Substitutions in a minibinder against a bacterial histidine kinase

The target is a bacterial histidine kinase, annotated as a response regulator receiver domain and GAF domain-containing protein.

Target sequence: MIGTTFKIYLPRFEAETAQVPSGEAAGKRPTGTETILLVEDDEAILNLGKMILEELGYTVLAAPAPRHAIHLVEDHPADIHLLITDVVMPEMNGRELAEQLSANRPDLKCLYMSGYTADVIANSGILDEGVNLIQKPFGRNELAASVRQVLDRLE

Starting binder sequence: DEELERLIKKAYNFYDLLGWLYDLRYKAERDGTRKEKERYRKVKEILQKLFESFRREVEEYIREIERAQ

Predicted complex (target, then binder):
């Protein structure tokens, strides 16, 4: 079992850090121009996500709470293409928020954020299998790749 | 060990974010625009808060390993 620890570390590093930043130009990350609704009650993570996504070219509607996010969507004249939301939030969790917003927007896509691994969240029963999940805090490479994977997937 | 894997992934994300901070610092020092200096300060402050939280998680993990001995 001890040898498995080194094996797990090495493959995980290579697989998860294929997007690890180098001294290369900053413009190599995937970009876009879609409109993203970002919902997060931690101000540091909310600002981090907003700044990263705007640098990548996206239009970002940032909300610190689900009720604020719902109001932003109701007042926004253009389509919103992606919801990025915390899984666990007071009063309304991320799944409930996504369901409510999707009721009028069948093409709205969702990326969930969690402080826990995908396996832990899946076992909690809060999210269905197969949902898109990213761990907090995220890096620029991971966020950029995850956003394109969700937005570009044909469903 | 799921907790270790979680911490390692966070460390890699911080590596990426530190590279971004380095680039922002370089731009702020070379270009000198108010917006670029403010962007550098804001990202630095964010990363300081997130890293402090991460440091505490690592210390708790180490304590758990030592207690299990």
């Amino acid at each position: 079992m001890i040898g498995t620890t080194f094996k797990i570390y090495l493959p995980r590093f290579e697989a998860e850090t294929a997007q690890v930043p180098s001294g290369e130009a900053a413009g190599k990350r995937p970009t876009g121009t879609e409109t993203i609704l970002l919902v997060e009650d931690d101000e540091a993570i909310l600002n981090l996500g907003k700044m990263i996504l705007e640098e990548l070219g996206y239009t970002v509607l940032a909300a610190p709470a689900p009720r604020h996010a719902i109001h932003l969507v109701e007042d926004h004249p253009a389509d919103i293409h992606l919801l990025i939301t915390d899984v666990v939030m007071p009063e309304m969790n991320g799944r409930e928020l996504a369901e409510q917003l999707s009721a009028n927007r069948p093409d709205l896509k969702c990326l969930y954020m969690s402080g826990y691994t995908a396996d832990v969240i899946a076992n909690s029963g809060i999210l269905d299998e197969g949902v898109n999940l990213i761990q907090k805090p995220f890096g620029r490479n991971e966020l950029a790749a995850s956003v394109r994977q969700v937005l570009d997937r044909l469903e | 060990d799921e907790e270790l894997e979680r911490l390692i992934k966070k460390a890699y994300n911080f590596y990426d974010l530190l590279g971004w901070l380095y680039d922002l610092r370089y731009k702020a020092e070379r270009d000198g625009t108010r917006k670029e200096k403010e962007r550098y300060r804001k990202v630095k402050e964010i990363l300081q808060k997130l890293f402090e939280s991460f440091r505490r998680e690592v210390e708790e993990y180490i304590r758990e390993i030592e207690r299990a001995q």

Every structure and effect described here is computed, and none has been confirmed by experiment.

What happens if we change binder Lys42 to Met, where the lysine rests against target Met51?

Prediction: The modelled interface is about as good as before, so the starting design remains the parent sequence. Met42 also lies against Met51, suggesting that either long side chain can supply this contact.

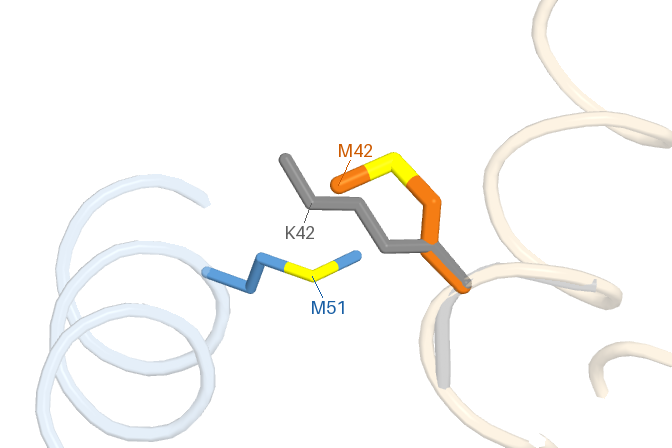
Lys42 to Met beside target Met51, with the old binder overlaid on the new pose, the old side chain gray, the new one orange and the target blue. The close-ups each come from a single predicted structure, whose polar contacts are dashed; the discussion ignores those that don't recur across predictions.

Binder Asp23, in the first helix, only grazes target Arg140. What does Asp23 to Glu do?

Prediction: The variant is predicted to bind more tightly and becomes the parent sequence. Glu23 forms a salt bridge with Arg140, probably because the extra methylene brings its carboxylate within reach.

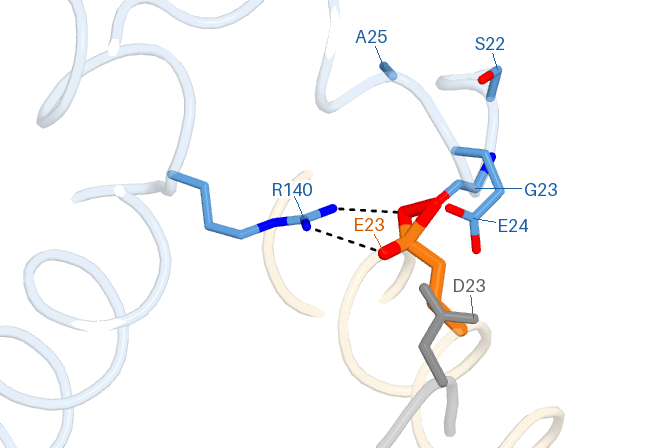
Asp23 to Glu, with target Arg140 and Ser22 through Ala25.

Binder Asn13 lies along the target loop from Pro137 to Gly139, hydrogen bonding to the Pro137 backbone and to Glu142. How does Asn13 to Arg fare?

Prediction: Predicted affinity decreases, and the substitution is dropped. Arg13 keeps the backbone bond and touches Phe138, but loses Gly139 and Glu142. Binder Arg6 also loses its bond to target Gln135, and binder Lys9 its salt bridge with Glu142, so in this setting the larger residue may disturb its neighbours.

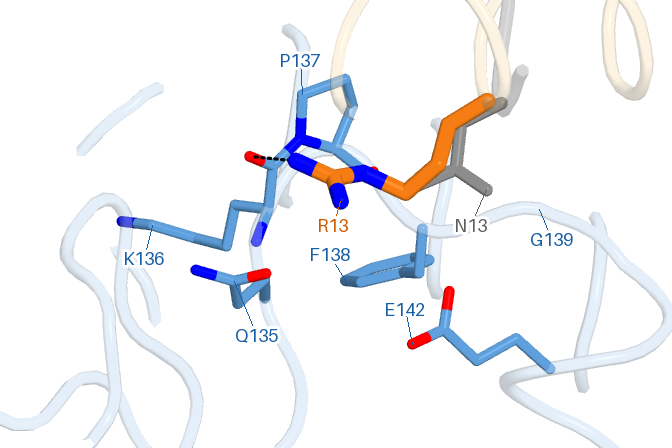
Asn13 to Arg, with target Gln135 through Gly139 and Glu142.

Binder Glu23 pairs with target Arg140. What follows from Glu23 to Trp?

Prediction: This variant is expected to be a weaker binder, so Glu23 stays. Trp23 touches and hydrogen bonds to target Glu24, but the salt bridge is gone. The position seems to need both negative charge and sufficient reach.

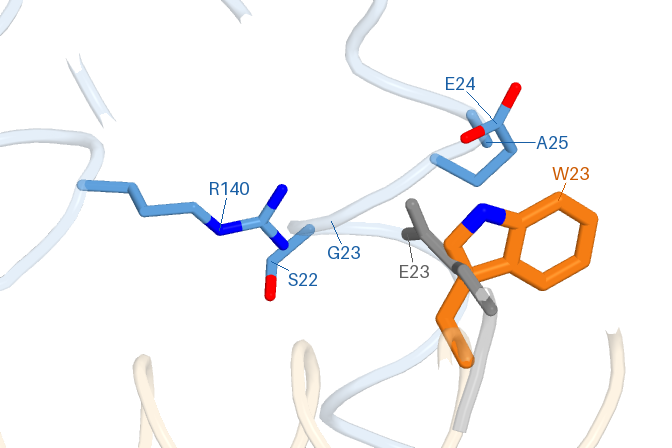
Glu23 to Trp, with target Arg140 and Ser22 through Ala25.

What if the binder takes Tyr12 to Phe, Arg39 to Pro and Glu59 to Asp together? Only Arg39 has steady target partners, leaning on Met51 and forming a salt bridge with Glu55.

Prediction: The modelled interface deteriorates, and the parent sequence stands. The binder shifts, Pro39 scarcely reaches Met51, and binder Asn13 no longer packs against target Pro137. The lost salt bridge and a proline within a helix are plausible causes, though neither is isolated.

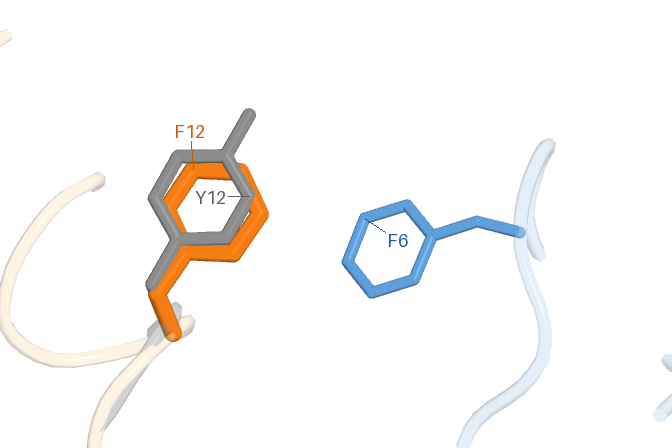
Tyr12 to Phe near target Phe6, with the old binder overlaid on the new pose.

How about Tyr15 to Ala, Arg39 to Glu and Glu59 to Ala? Of these binder residues, Arg39 alone engages the target, at Met51 and Glu55.

Prediction: The variant is predicted to bind more weakly and is set aside. The pose moves, and Glu39 only brushes Met51. A carboxylate cannot pair with Glu55, and both variants lacking Arg39 fall behind, which points to that residue without proving the case.

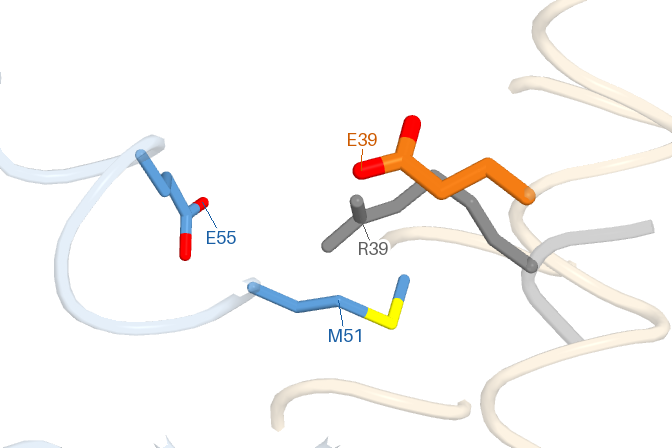
Arg39 to Glu, with target Met51 and Glu55.

Binder Lys10 sits against target Pro137, while binder Ser53 has no lasting target contact. What comes of Lys10 to Glu with Ser53 to Asp?

Prediction: Predicted affinity increases, and both substitutions enter the parent sequence. Glu10 still touches Pro137, and Asp53 sits near target Asp42, where like charges would ordinarily repel. These contacts do not explain the gain.

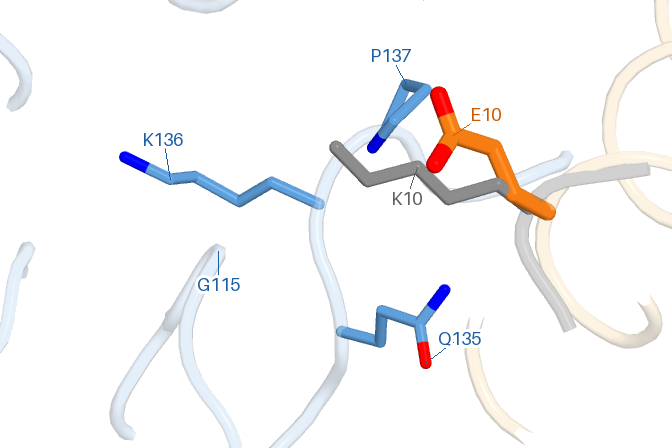
Lys10 to Glu, with target Gly115, Gln135, Lys136 and Pro137.

What do Asn13 to Arg, Asp16 to Glu and Val43 to Leu do together? Binder Asn13 bonds to target Pro137 and Glu142. Binder Asp16 touches target Gly139, bonds to the backbone of Arg140 and Asn141, and forms a salt bridge with Arg140. Binder Val43 meets target Met51.

Prediction: The modelled interface improves, and all three are carried forward. In a shifted pose, Arg13 bonds to Gln135 and the Pro137 backbone and forms a salt bridge with Glu142, while binder Arg6 and Lys9 lose their bonds to Gln135 and Glu142. Glu16 keeps the backbone bonds and trades the salt bridge for a bond to the Asn141 side chain. Leu43 stays on Met51. Since Arg13 alone is unfavorable in an earlier parent sequence, its value probably depends on its surroundings.

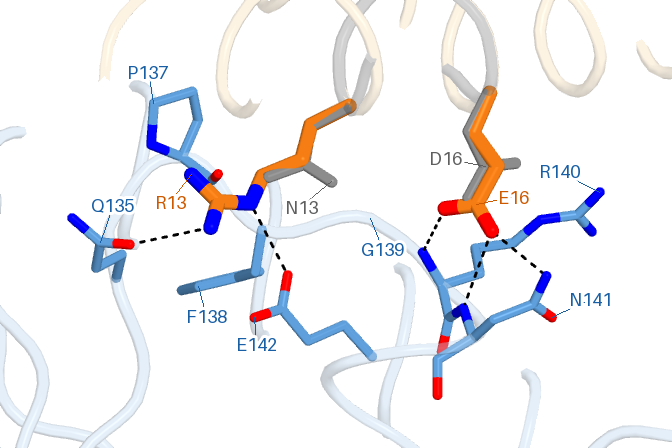
Asn13 to Arg and Asp16 to Glu, with target Gln135 and Pro137 through Glu142, the old binder overlaid on the new pose.

Binder Leu18 has no regular partner on the target. What is the effect of Leu18 to Asn?

Prediction: Predicted affinity is essentially unchanged, and Leu18 stays. The pose shifts, and binder Asn18 and Gln48 both meet target Phe13, a contact outside the main site that appears to add little.

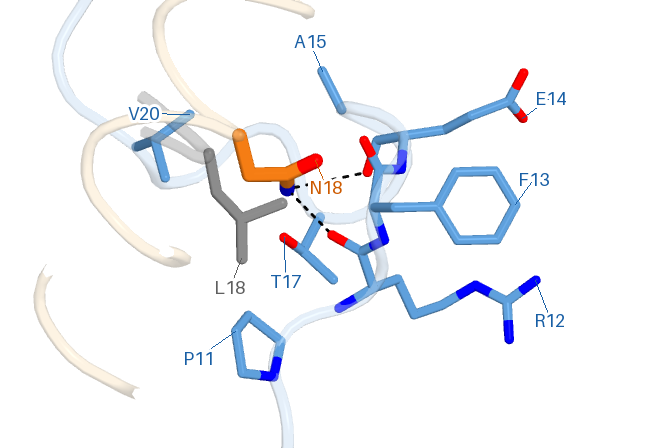
Leu18 to Asn, with target Pro11 through Ala15, Thr17 and Val20.

Binder Arg13 engages target Gln135, Pro137, Phe138 and Glu142, whereas binder Tyr40 and Phe51 make no steady target contact. Where do Arg13 to Tyr, Tyr40 to Ser and Phe51 to Tyr lead?

Prediction: The result is expected to be a much weaker binder and is discarded. Tyr13 lies along the loop and hydrogen bonds to Glu142, but cannot form a salt bridge. As the binder moves, its Leu18, Leu21 and Tyr51 meet target Phe13, and its Glu16 loses the backbone of Arg140 and Asn141. That loosened grip may explain the drop, although no single substitution can be blamed.

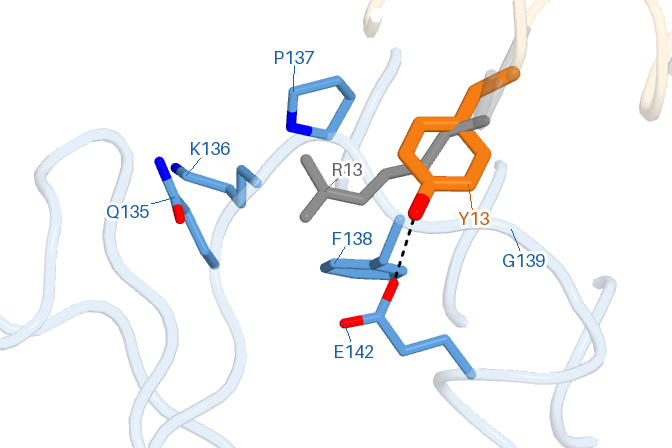
Arg13 to Tyr, with target Gln135 through Gly139 and Glu142.

What should we expect from Glu3 to Met, Arg6 to Tyr and Lys42 to Met? Binder Glu3 has no steady partner, Arg6 skims target Tyr116 and Gln135, and Lys42 rests on target Asn47 and Met51.

Prediction: The variant is predicted to bind about as tightly as the parent sequence, which is retained. With the pose shifted, Met3 touches Tyr116, Tyr6 covers Gly115, Tyr116 and Gln135, and Met42 keeps only Met51. The added packing brings no evident net benefit.

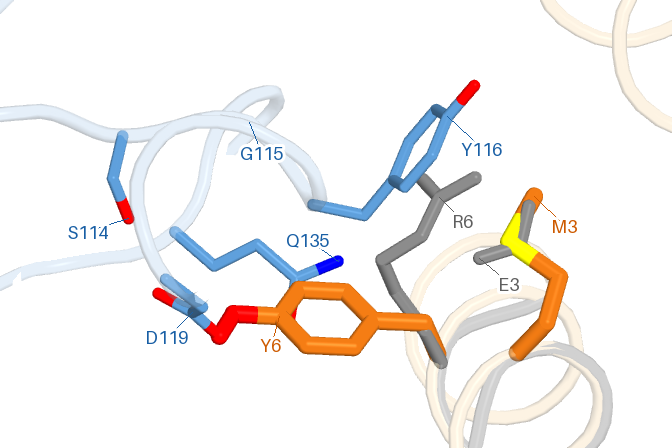
Arg6 to Tyr and Glu3 to Met near target Gly115, Tyr116 and Gln135, with the old binder overlaid on the new pose.

And if the binder takes just Glu3 to Met and Arg6 to Tyr, replacing a residue without target contact and one that skims Tyr116 and Gln135?

Prediction: Predicted affinity again holds level, and neither is kept. The binder shifts, Met3 meets Tyr116, and Tyr6 hydrogen bonds to the target backbone at Tyr116 and Lys136. It is therefore unlikely that Met42 masks a gain in the previous variant.

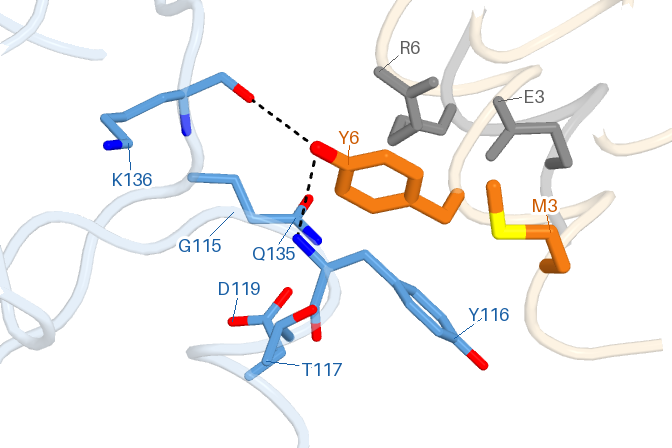
Arg6 to Tyr and Glu3 to Met, with target residues including Tyr116, Gln135 and Lys136.

Binder Leu17 lies against target Leu48 and Gly139. What does Leu17 to Lys do?

Prediction: Predicted affinity decreases sharply, and Leu17 stays. The variant cannot be placed reliably on the target, so its contacts are unknown. The likely reason is the cost of burying a charge against a nonpolar surface.

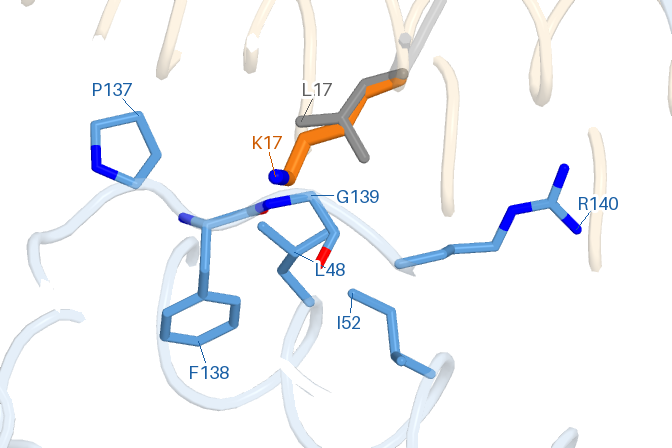
Leu17 to Lys laid onto the earlier pose, with target Leu48, Ile52 and Pro137 through Arg140.

How does Arg6 to Tyr behave alone, given the binder arginine's light touch on target Tyr116 and Gln135?

Prediction: The modelled interface neither improves nor deteriorates, and Arg6 remains. Tyr6 bonds to the target backbone at Gly115 and Lys136 and contacts Gly115, Thr117 and Gln135. Its partners vary between variants, which suggests a loosely defined edge of the site.

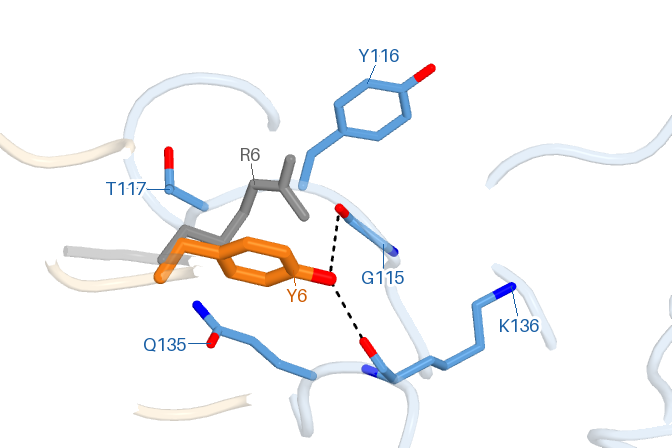
Arg6 to Tyr, with target Gly115 through Thr117, Gln135 and Lys136.

What about Glu3 to Met, Glu45 to Lys and Ile65 to Val, all at binder positions without steady target contact?

Prediction: The variant is expected to be a comparable binder and is not adopted. Although the pose moves, none of the new residues engages the target, consistent with the lack of effect.

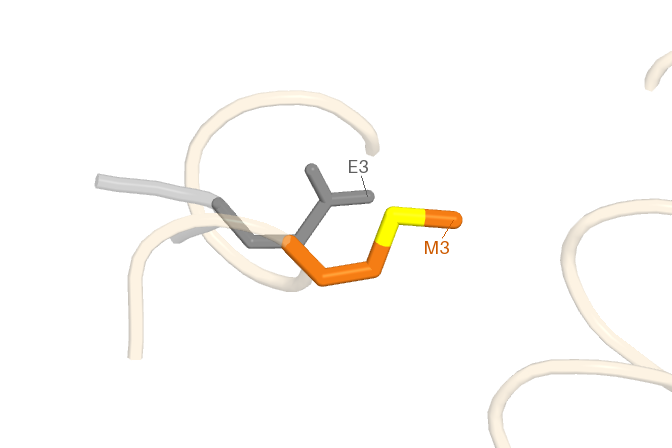
Glu3 to Met, with no target residue near enough to be drawn.

Binder Glu2 sits near the like charge of target Asp119, while binder Ala11 and Arg25 have no steady target partners. What happens with Glu2 to Asp, Ala11 to Leu and Arg25 to Val?

Prediction: This combination is predicted to bind more weakly, so the parent sequence stands. None of the new residues holds a target contact, the pose shifts, and binder Arg13 gains packing against target Gln135. The contacts leave the loss unexplained, though valine's poor fit to helices might contribute.

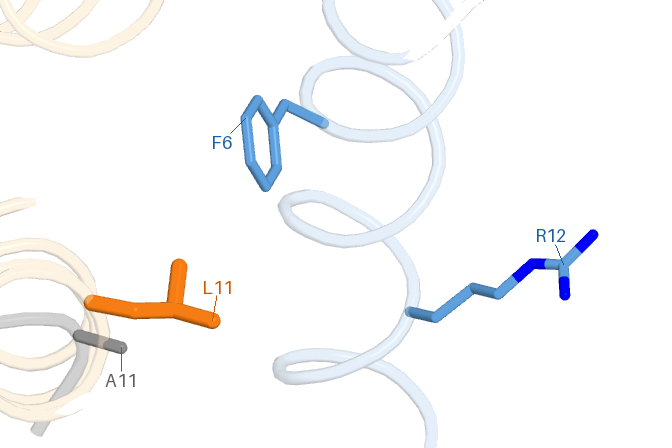
Ala11 to Leu, with target Phe6 and Arg12.

Binder Tyr12 makes no lasting contact with the target. What does Tyr12 to Ala bring?

Prediction: Predicted affinity stays about the same, and Tyr12 is kept. Ala12 is likewise unengaged, while a shift brings binder Glu23 near the like charge of target Glu24. The aromatic ring appears dispensable for the modelled interface.

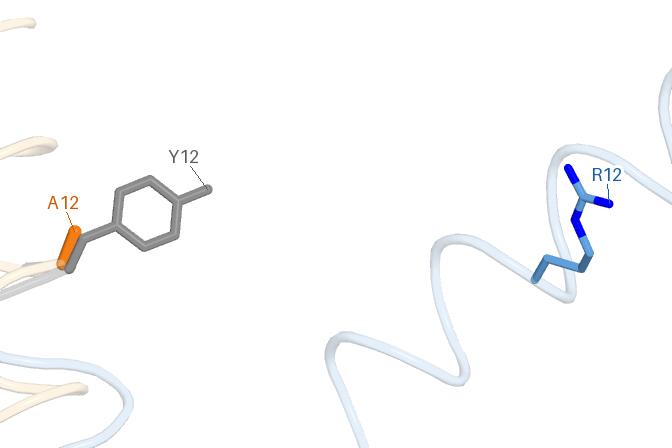
Tyr12 to Ala, with target Arg12.

The best design overall carries Lys10 to Glu, Asn13 to Arg, Asp16 to Glu, Asp23 to Glu, Val43 to Leu and Ser53 to Asp. It is predicted to bind far more tightly than the starting design, with a confidently modelled interface.

Final binder sequence: DEELERLIKEAYRFYELLGWLYELRYKAERDGTRKEKERYRKLKEILQKLFEDFRREVEEYIREIERAQ

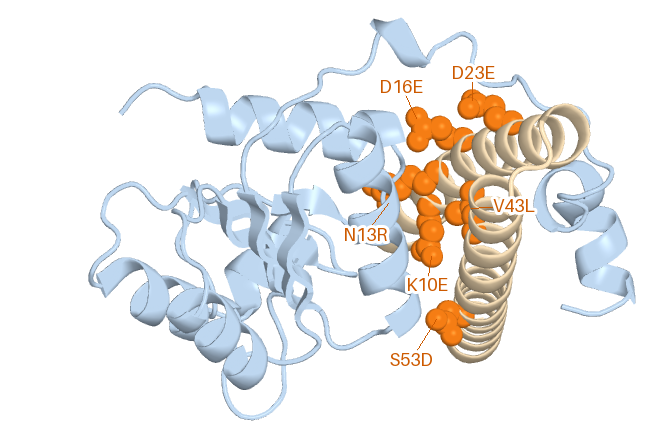
The whole final complex, with the target pale blue, the binder pale orange and side chains that differ from the start as orange spheres.

What, then, does this target want from a binder? The predictions favor a nonpolar centre, with binder Leu17 against target Leu48 and Gly139, and binder Trp20 across target Met51, Ile52, Glu55 and Arg140. From the second helix, binder Leu43, Ile46 and Leu50 cover the target helix from Ala44 to Met51. Of these, only Leu17 is tested alone.

Around that centre, the predictions favor long, charged side chains that reach their partners. Binder Glu23, paired with target Arg140, is the one gain traced to a single substitution. Binder Arg39 pairs with target Glu55, binder Glu16 holds the backbone of target Arg140 and Asn141, and binder Arg13 pairs with target Glu142, although Arg13 is favored only in combination with other substitutions. Glu10 and Asp53 help as a pair, for reasons the contacts do not reveal.

The predictions disfavor lysine at binder position 17, tryptophan at 23, and combinations that remove Arg39 or pull Glu16 off the target backbone. Extra contacts at the margins, near target Phe13 or Tyr116, bring no predicted gain in affinity.